# Editing a nanobody against the oxygen regulatory protein NreC

The target is the oxygen regulatory protein NreC from Bacillota, possibly a single domain of it: MLFDPGVTVKIVKAFNSINNEKQDKVEKDNDKLELLTAREKEVAKLIATGKSNKEICNLLFLTEGTVKNYVTRILEKLELNSRTELAVFISKGDI

The starting nanobody, numbered sequentially along its chain, is: QVQLVESGGGVVQAGGSLRLSCAASGSTIDRYNTAWYRQAPGNVRRLVAAISAVDGDTNYEDSVRGRFTISRDNAENTVSLQMNSLKPEDTAIYYCNVRRFDSRYGEVLSSWGQGTQVTVSS

Folding the sequences together gives this model.
Amino acid sequence: MLFDPGVTVKIVKAFNSINNEKQDKVEKDNDKLELLTAREKEVAKLIATGKSNKEICNLLFLTEGTVKNYVTRILEKLELNSRTELAVFISKGDI
Amino acid sequence: QVQLVESGGGVVQAGGSLRLSCAASGSTIDRYNTAWYRQAPGNVRRLVAAISAVDGDTNYEDSVRGRFTISRDNAENTVSLQMNSLKPEDTAIYYCNVRRFDSRYGEVLSSWGQGTQVTVSS
Repeated sequence: MLFDPGVTVKIVKAFNSINNEKQDKVEKDNDKLELLTAREKEVAKLIATGKSNKEICNLLFLTEGTVKNYVTRILEKLELNSRTELAVFISKGDI
Repeated sequence: QVQLVESGGGVVQAGGSLRLSCAASGSTIDRYNTAWYRQAPGNVRRLVAAISAVDGDTNYEDSVRGRFTISRDNAENTVSLQMNSLKPEDTAIYYCNVRRFDSRYGEVLSSWGQGTQVTVSS
């Protein structure tokens, strides 16, 4: 590595830019989670722990149709394409 | 462990009203999704009404919608079922049930009361 002061400044700026992009993505994912209602967060957490729709129905006193609608709305709000992606997303999140 | 005691049952004429109460002890009721079930003679227990722990949303079986109201009082640690316009078909033992998911152990926690009889005479 060269010890030219100009190169050192460029390297520091590049590292700061990369960190800011990672922080911005985390903030955007957290912003999406705040689009969820309390009930939607509850359903999402249960999916992340491996509960089936039937188990969720029994726990929350809901119909299977209602739970399916929650899953669809959660996926739409979080811009996810599958139950598996949802489970992974929530496992990394703070809910 | 949460323990539940139902009260408020009795005999009432058709068209009358009763208010059932489910008193919790050993834990706070607002941690649980709570439901009233009923069991008519010779039948299985069926869901009547439920209230959500997280947001207080309610749902009702179709035959009681508009006549029954479930509510939660966190200060009294109770869930109530106001039953108006009672019909002979509402005659049953009414049970309170609570459910909560314990994420630490991946378990569903559930508790039942012993039930309270409601009898609606014509």

All structures are computed, and every binding outcome is judged from those models rather than measured.

## Design 1: N33Y/F101W

The starting nanobody is the first reference. Its Asn33, in CDR1, rests against target Phe61, while Phe101, in CDR3, contacts target Leu46, Thr49, Lys51 and Leu59. The N33Y/F101W edits severely compromise predicted affinity. No reliable complex emerges, perhaps because one or both larger rings crowd the interface.

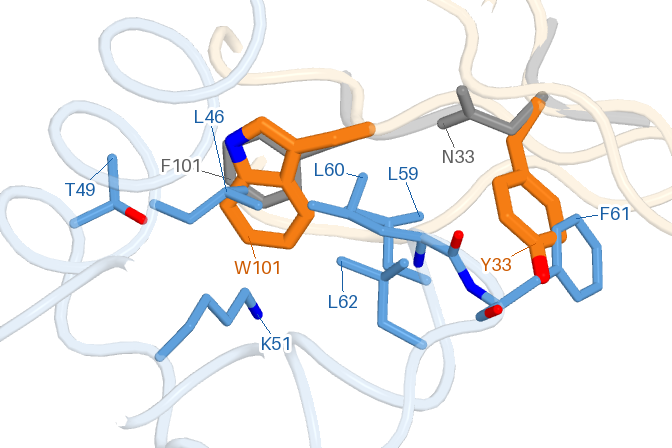
N33Y/F101W overlaid on the reference pose near target Leu46, Lys51, Leu59 and Phe61, with old side chains gray, new ones orange and target residues blue. Dashes in these pictures mark polar contacts in a single prediction; the description keeps to bonds found in a majority of the models.

## Design 2: T34W/R100F

Binder Thr34 (CDR1) only grazes target Phe61, and Arg100 (CDR3) only grazes target Leu59. Following T34W/R100F, the nanobody is predicted to bind much more weakly. Its placement becomes uncertain, and the slight original contacts do not explain so large a loss.

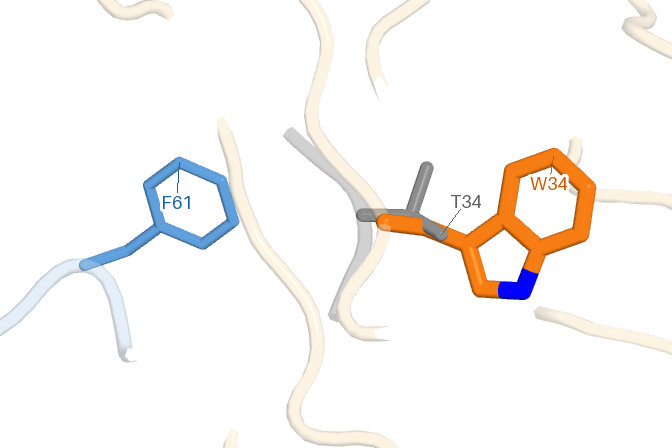
T34W beside target Phe61.

## Design 3: T34I/R100Q

The same peripheral residues, near target Phe61 and Leu59, become isoleucine and glutamine. Compared with the reference, T34I/R100Q produces far looser predicted binding. These smaller replacements also leave the pose unresolved, so aromatic bulk is unlikely to be the whole difficulty.

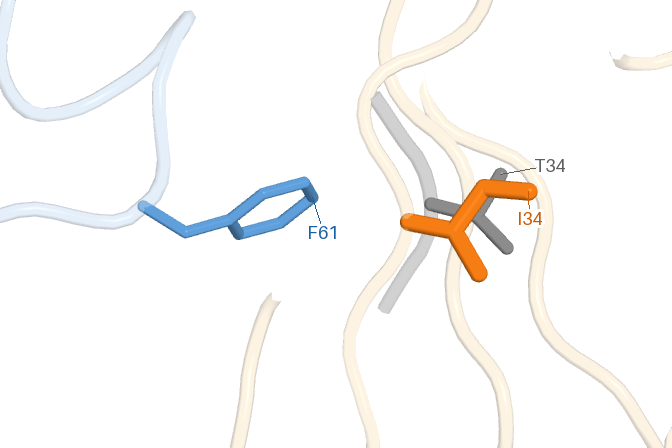
T34I beside target Phe61.

## Design 4: N33L/T34S

Both edits lie in CDR1, where Asn33 leans on target Phe61 and Thr34 brushes it. The N33L/T34S variant is expected to bind far more weakly than the reference, and has no dependable pose. Losing the amide at 33 or the branched side chain at 34 could be responsible.

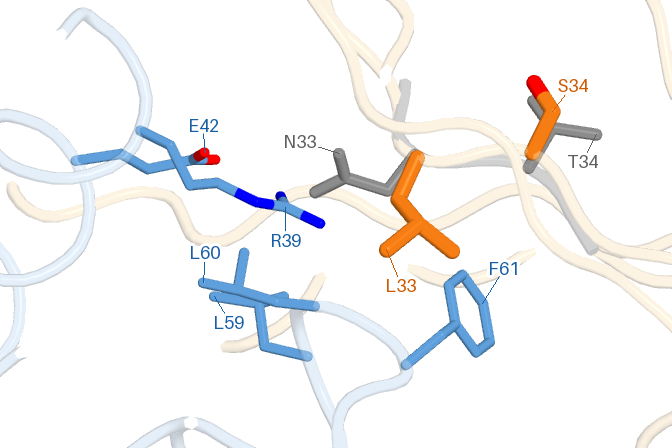
N33L/T34S overlaid on the reference pose near target Leu59, Leu60 and Phe61.

## Design 5: V54I/R100E

Binder Val54, in CDR2, sits against Ala38, Arg39 and Glu42 on a target helix, while Arg100 skims target Leu59. V54I/R100E sharply reduces predicted affinity, with no credible docking arrangement. The added methylene and the charge reversal cannot be assessed separately.

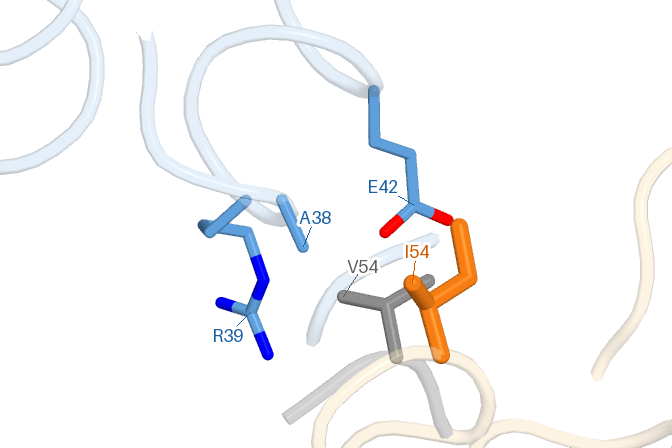
V54I beside target Ala38, Arg39 and Glu42.

## Design 6: N33E/V54I

These edits replace binder Asn33, against target Phe61, and Val54, against the target's Ala38 helix. Following N33E/V54I, modelled binding is much weaker and the pose unreliable. A carboxylate beside a phenyl ring may be costly to bury, although Ile54 could also contribute.

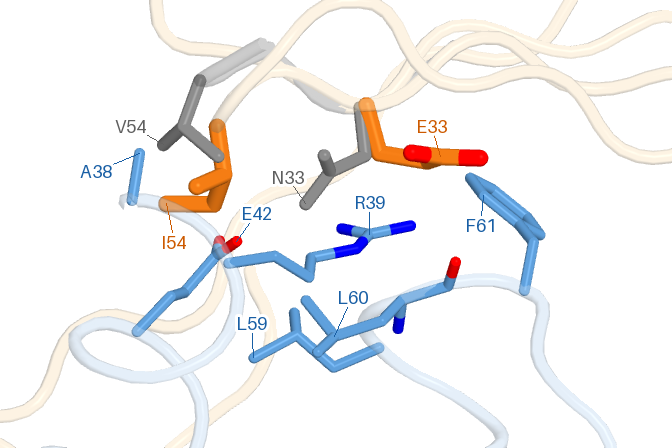
N33E/V54I overlaid on the reference pose near target Ala38, Arg39, Glu42 and Phe61.

## Design 7: N33F

Here binder Asn33 alone changes, placing an aromatic residue where the amide meets target Phe61. N33F produces far looser predicted binding than the reference. No stacked arrangement is modelled with confidence, which suggests that the site either lacks room or needs a polar group.

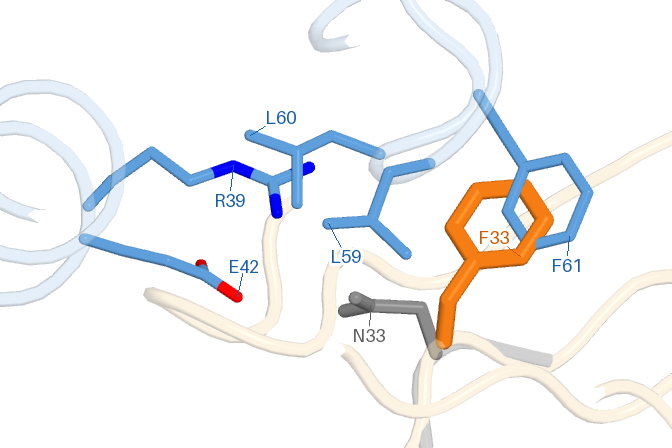
N33F overlaid on the reference pose near target Leu59, Leu60 and Phe61.

## Design 8: N33V

Binder Asn33, next to target Phe61, now becomes a compact hydrophobic residue. The N33V variant is predicted to bind much more weakly than the reference and has no settled pose. Since valine fares poorly too, the site probably depends on asparagine's shape and polarity as well as its size.

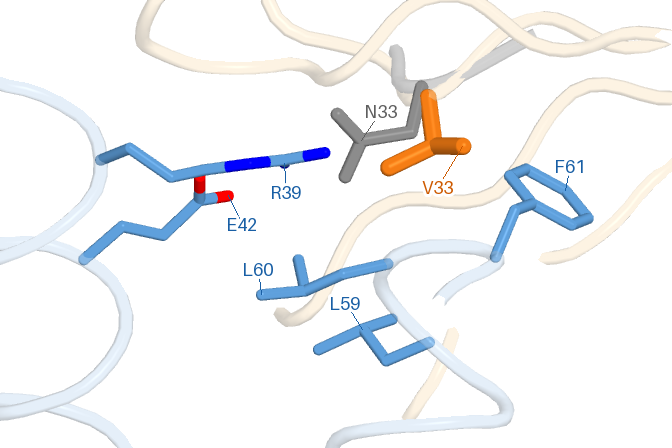
N33V overlaid on the reference pose near target Leu59, Leu60 and Phe61.

## Design 9: S52W/N59W

In CDR2, Ser52 hydrogen-bonds to target Arg39, and Asn59 to the backbone of target Phe61. S52W/N59W greatly compromises predicted affinity, leaving the complex poorly defined. Bulky indoles are unlikely to reproduce the geometry of these short polar contacts.

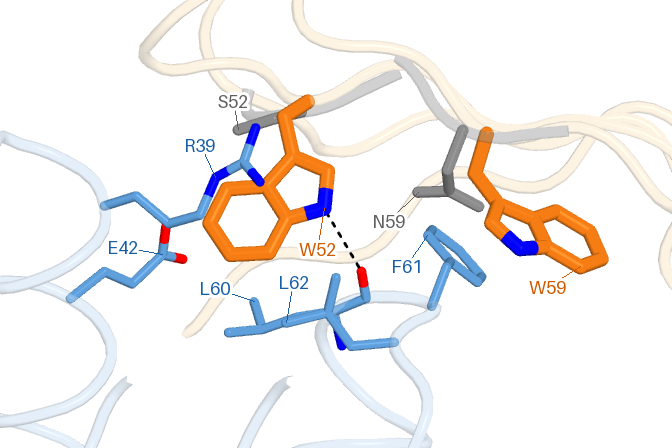
S52W/N59W near target Arg39, Glu42, Phe61 and Leu62.

## Design 10: S52G/V54I

This design alters Ser52, the binder's hydrogen-bond partner for target Arg39, and Val54, which lies on the same target helix. Following S52G/V54I, predicted binding is weaker, and the pose uncertain. The missing hydroxyl is a plausible cause, but Ile54 is never tested alone and may share responsibility.

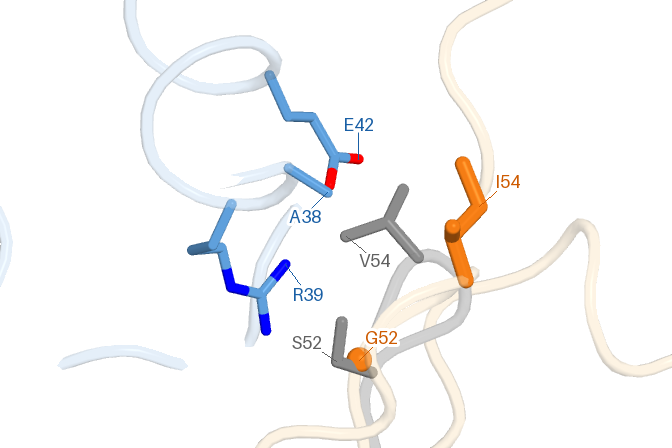
S52G/V54I beside target Ala38, Arg39 and Glu42.

## Design 11: T34Y/N59L

Binder Thr34 makes marginal contact with target Phe61, whose backbone hydrogen-bonds to binder Asn59. Relative to the reference, T34Y/N59L gives far looser computed binding and no trustworthy pose. Leucine's side chain cannot supply that hydrogen bond, though the tyrosine may be disruptive as well.

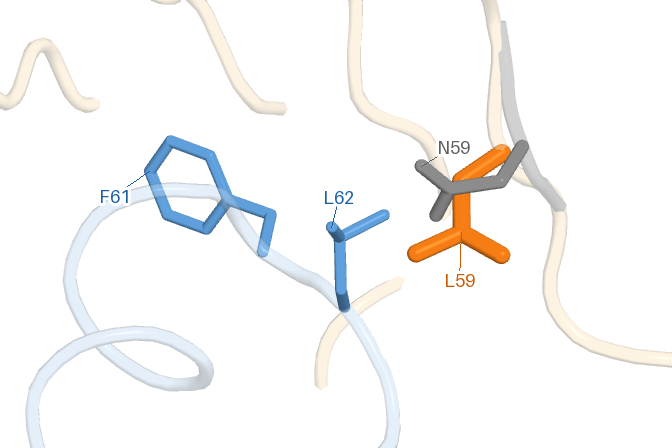
N59L overlaid on the reference pose beside target Phe61 and Leu62.

## Design 12: D55Y/R99K

Asp55, in CDR2, lightly touches target Ala38 and Arg39. Arg99, in CDR3, hydrogen-bonds to the backbone of target Asn58 and lies against Asn58, Leu59 and Phe61. The D55Y/R99K variant is expected to bind far more weakly than the reference, with no convincing pose. Lysine keeps the charge but lacks the flat guanidinium group, which may matter, as may tyrosine's bulk.

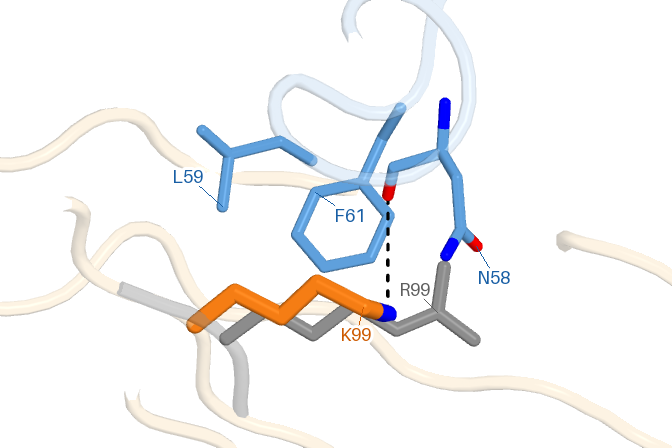
R99K beside target Asn58, Leu59 and Phe61.

## Design 13: T34L

Binder Thr34, at the fringe of target Phe61, is changed on its own. T34L lowers predicted affinity and leaves the pose in doubt. Direct contacts offer little explanation; threonine may instead support the conformation of CDR1 and so position Asn33.

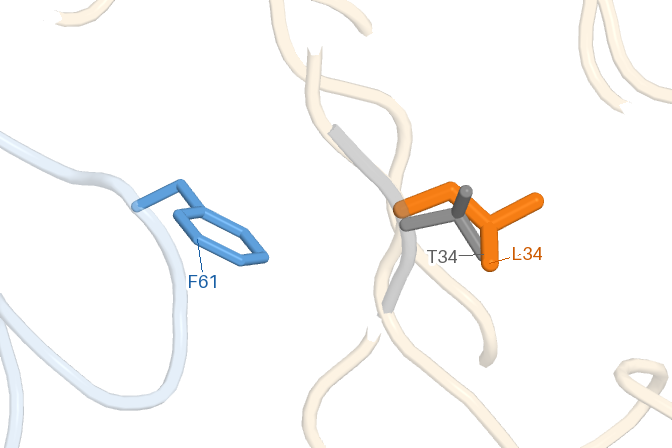
T34L beside target Phe61.

## Design 14: D55S

Binder Asp55, in faint contact with target Ala38 and Arg39, becomes small and neutral. Following D55S, the nanobody is predicted to bind more strongly, and this design becomes the reference.

Ser55 packs against target Ala38 and hydrogen-bonds to target Glu42, probably replacing repulsion between carboxylates with a favorable pairing. The surrounding interface also shifts. Binder Ser52 switches its hydrogen bond from Arg39 to Glu42, binder Asn33 gains one to the Leu59 backbone, and binder Asp57 settles against Arg39. Meanwhile, binder Val54 loses contact with Ala38, and binder Phe101 with Leu46.

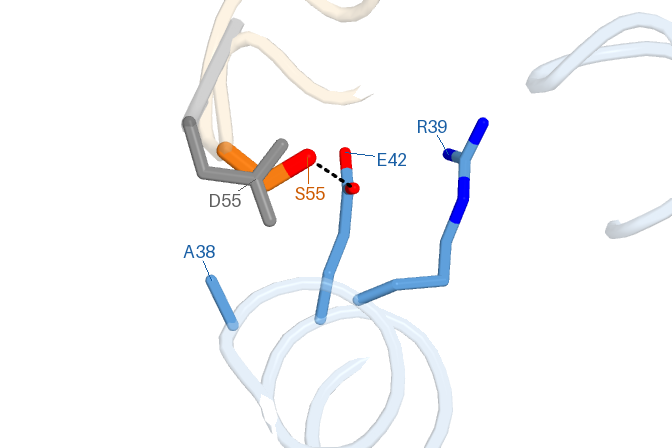
D55S beside target Ala38, Arg39 and Glu42, with the old binder overlaid on the new pose.

## Design 15: D57A/Y105R

Asp57, in CDR2, rests on target Arg39 and forms a salt bridge with it, whereas Tyr105, in CDR3, has no persistent target contact. Compared with the reference, D57A/Y105R produces tighter predicted binding, and both edits are carried forward with D55S.

Ala57 still contacts Arg39, and Arg105 remains unengaged. The salt bridge is thus dispensable here, perhaps because it barely repays the cost of desolvation. The contacts do not explain the gain, and neither edit can be credited alone.

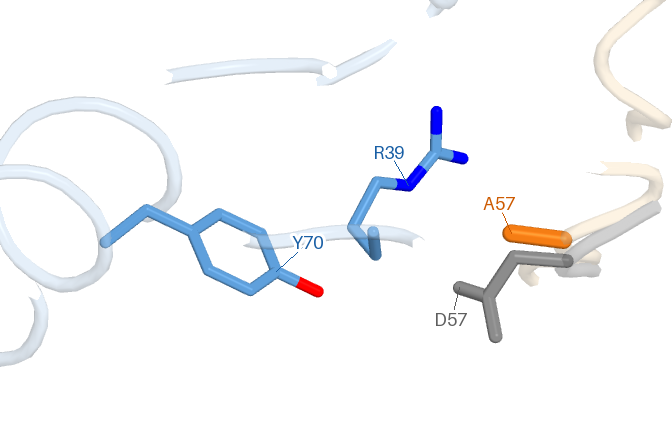
D57A near target Arg39 and Tyr70.

## Design 16: A57R/R99K

Binder Ala57 touches target Arg39, while Arg99 hydrogen-bonds to both backbone and side chain of target Asn58 and rests on Phe61. The A57R/R99K variant is predicted to bind much more weakly than the reference and cannot be placed reliably. Arg57 might repel Arg39, and Lys99 might not sustain the Asn58 bonds. R99K again accompanies a large loss, without being isolated.

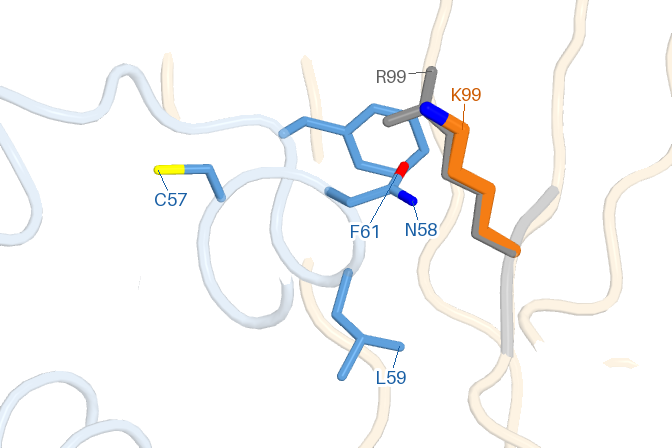
R99K overlaid on the reference pose near target Asn58, Leu59 and Phe61.

## Design 17: N33Y

In the current reference, binder Asn33 both contacts target Phe61 and hydrogen-bonds to the backbone of target Leu59. N33Y alone severely compromises predicted affinity, yielding no well-defined complex. As with the other replacements here, the likely reason is the loss of a compact amide suited to this spot.

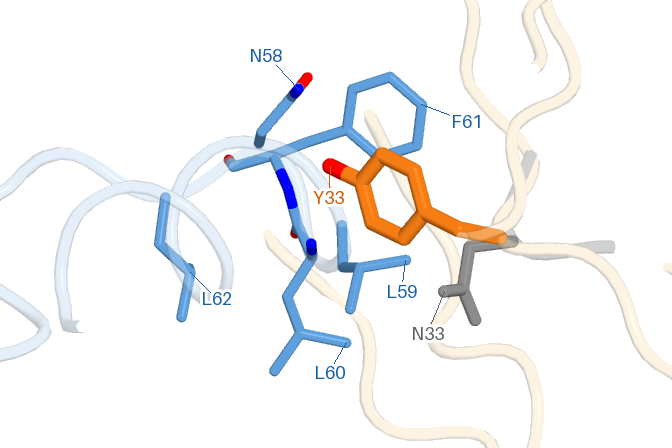
N33Y overlaid on the reference pose near target Leu59, Leu60 and Phe61.

## Design 18: N97L/G106W

Both positions belong to CDR3, where Asn97 just reaches target Phe61 and Gly106 makes no lasting target contact. Following N97L/G106W, computed binding is far weaker.

A pose is retained, with Leu97 against Phe61 and Trp106 unengaged. Binder Arg99 gains packing against target Asn58, while binder Val108 loses it. These modest changes hardly account for the loss, which may reflect a restricted loop or the missing polar group at 97.

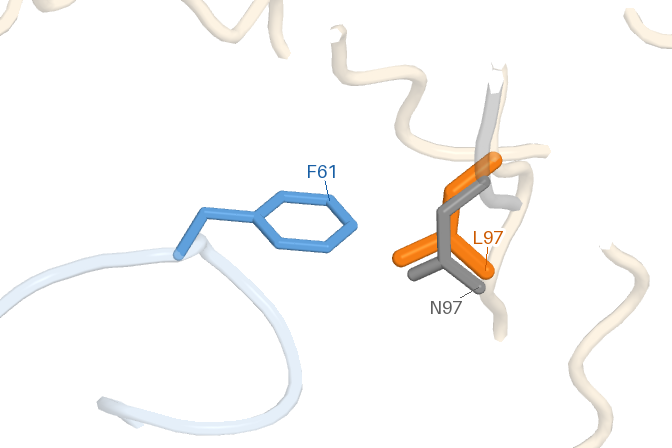
N97L beside target Phe61.

## Design 19: F101L/V108I

In CDR3, Phe101 lies against target Lys51 and Leu59, and Val108 against target Asn58 and Leu59. Relative to the reference, F101L/V108I produces tighter predicted binding, and both edits are kept.

Leu101 and Ile108 retain the same partners, and binder Asn97 now packs against target Phe61. The aliphatic pair may fit more closely around Leu59, although the individual contributions are unknown.

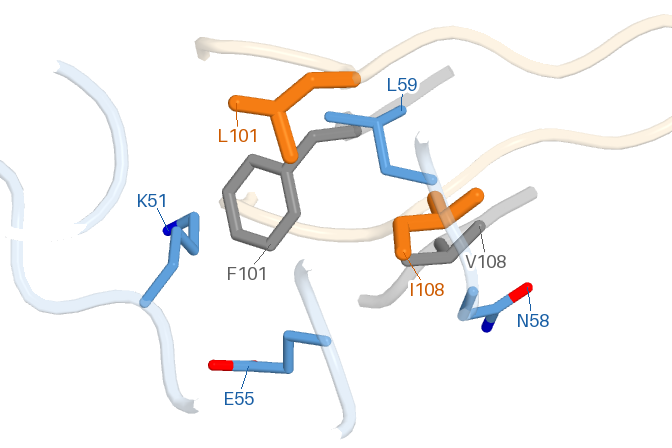
F101L/V108I beside target Lys51, Glu55, Asn58 and Leu59.

## The resulting nanobody

The best design combines D55S/D57A/F101L/Y105R/V108I. It is predicted to bind far better than the starting nanobody, with moderate confidence in the modelled interface.

Its sequence is: QVQLVESGGGVVQAGGSLRLSCAASGSTIDRYNTAWYRQAPGNVRRLVAAISAVSGATNYEDSVRGRFTISRDNAENTVSLQMNSLKPEDTAIYYCNVRRLDSRRGEILSSWGQGTQVTVSS

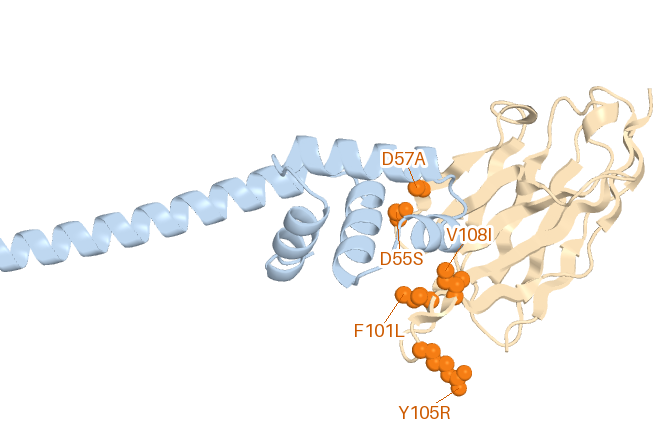
The final complex, with the target pale blue, the binder pale orange and side chains that differ from the start shown as orange spheres.

## What the target asks of a binder

The predictions favor a close-fitting pocket for target Phe61, lined by binder Asn33, Ala35, Tyr37, Leu47, Ala50, Asn97 and Arg99. Polar side chains secure the adjoining target segment: binder Asn33 bonds to the Leu59 backbone, Asn59 to the Phe61 backbone, and Arg99 to Asn58. The evidence is firmest for asparagine at 33, since positions 59 and 99 change only in paired edits.

Facing target Ala38, Arg39 and Glu42, the models favor small, neutral residues: serines at binder positions 52 and 55 to hydrogen-bond with Glu42, and alanine at 57. Around target Leu59, they favor medium-sized aliphatic side chains, with leucine at 101 and isoleucine at 108.

The predictions argue against replacing binder Asn33 or Thr34, and against a carboxylate at 55. More tentatively, they discourage added aromatic bulk, isoleucine at 54, lysine at 99 and changes to Arg100 or Gly106. A residue that scarcely touches the target is not necessarily free to vary.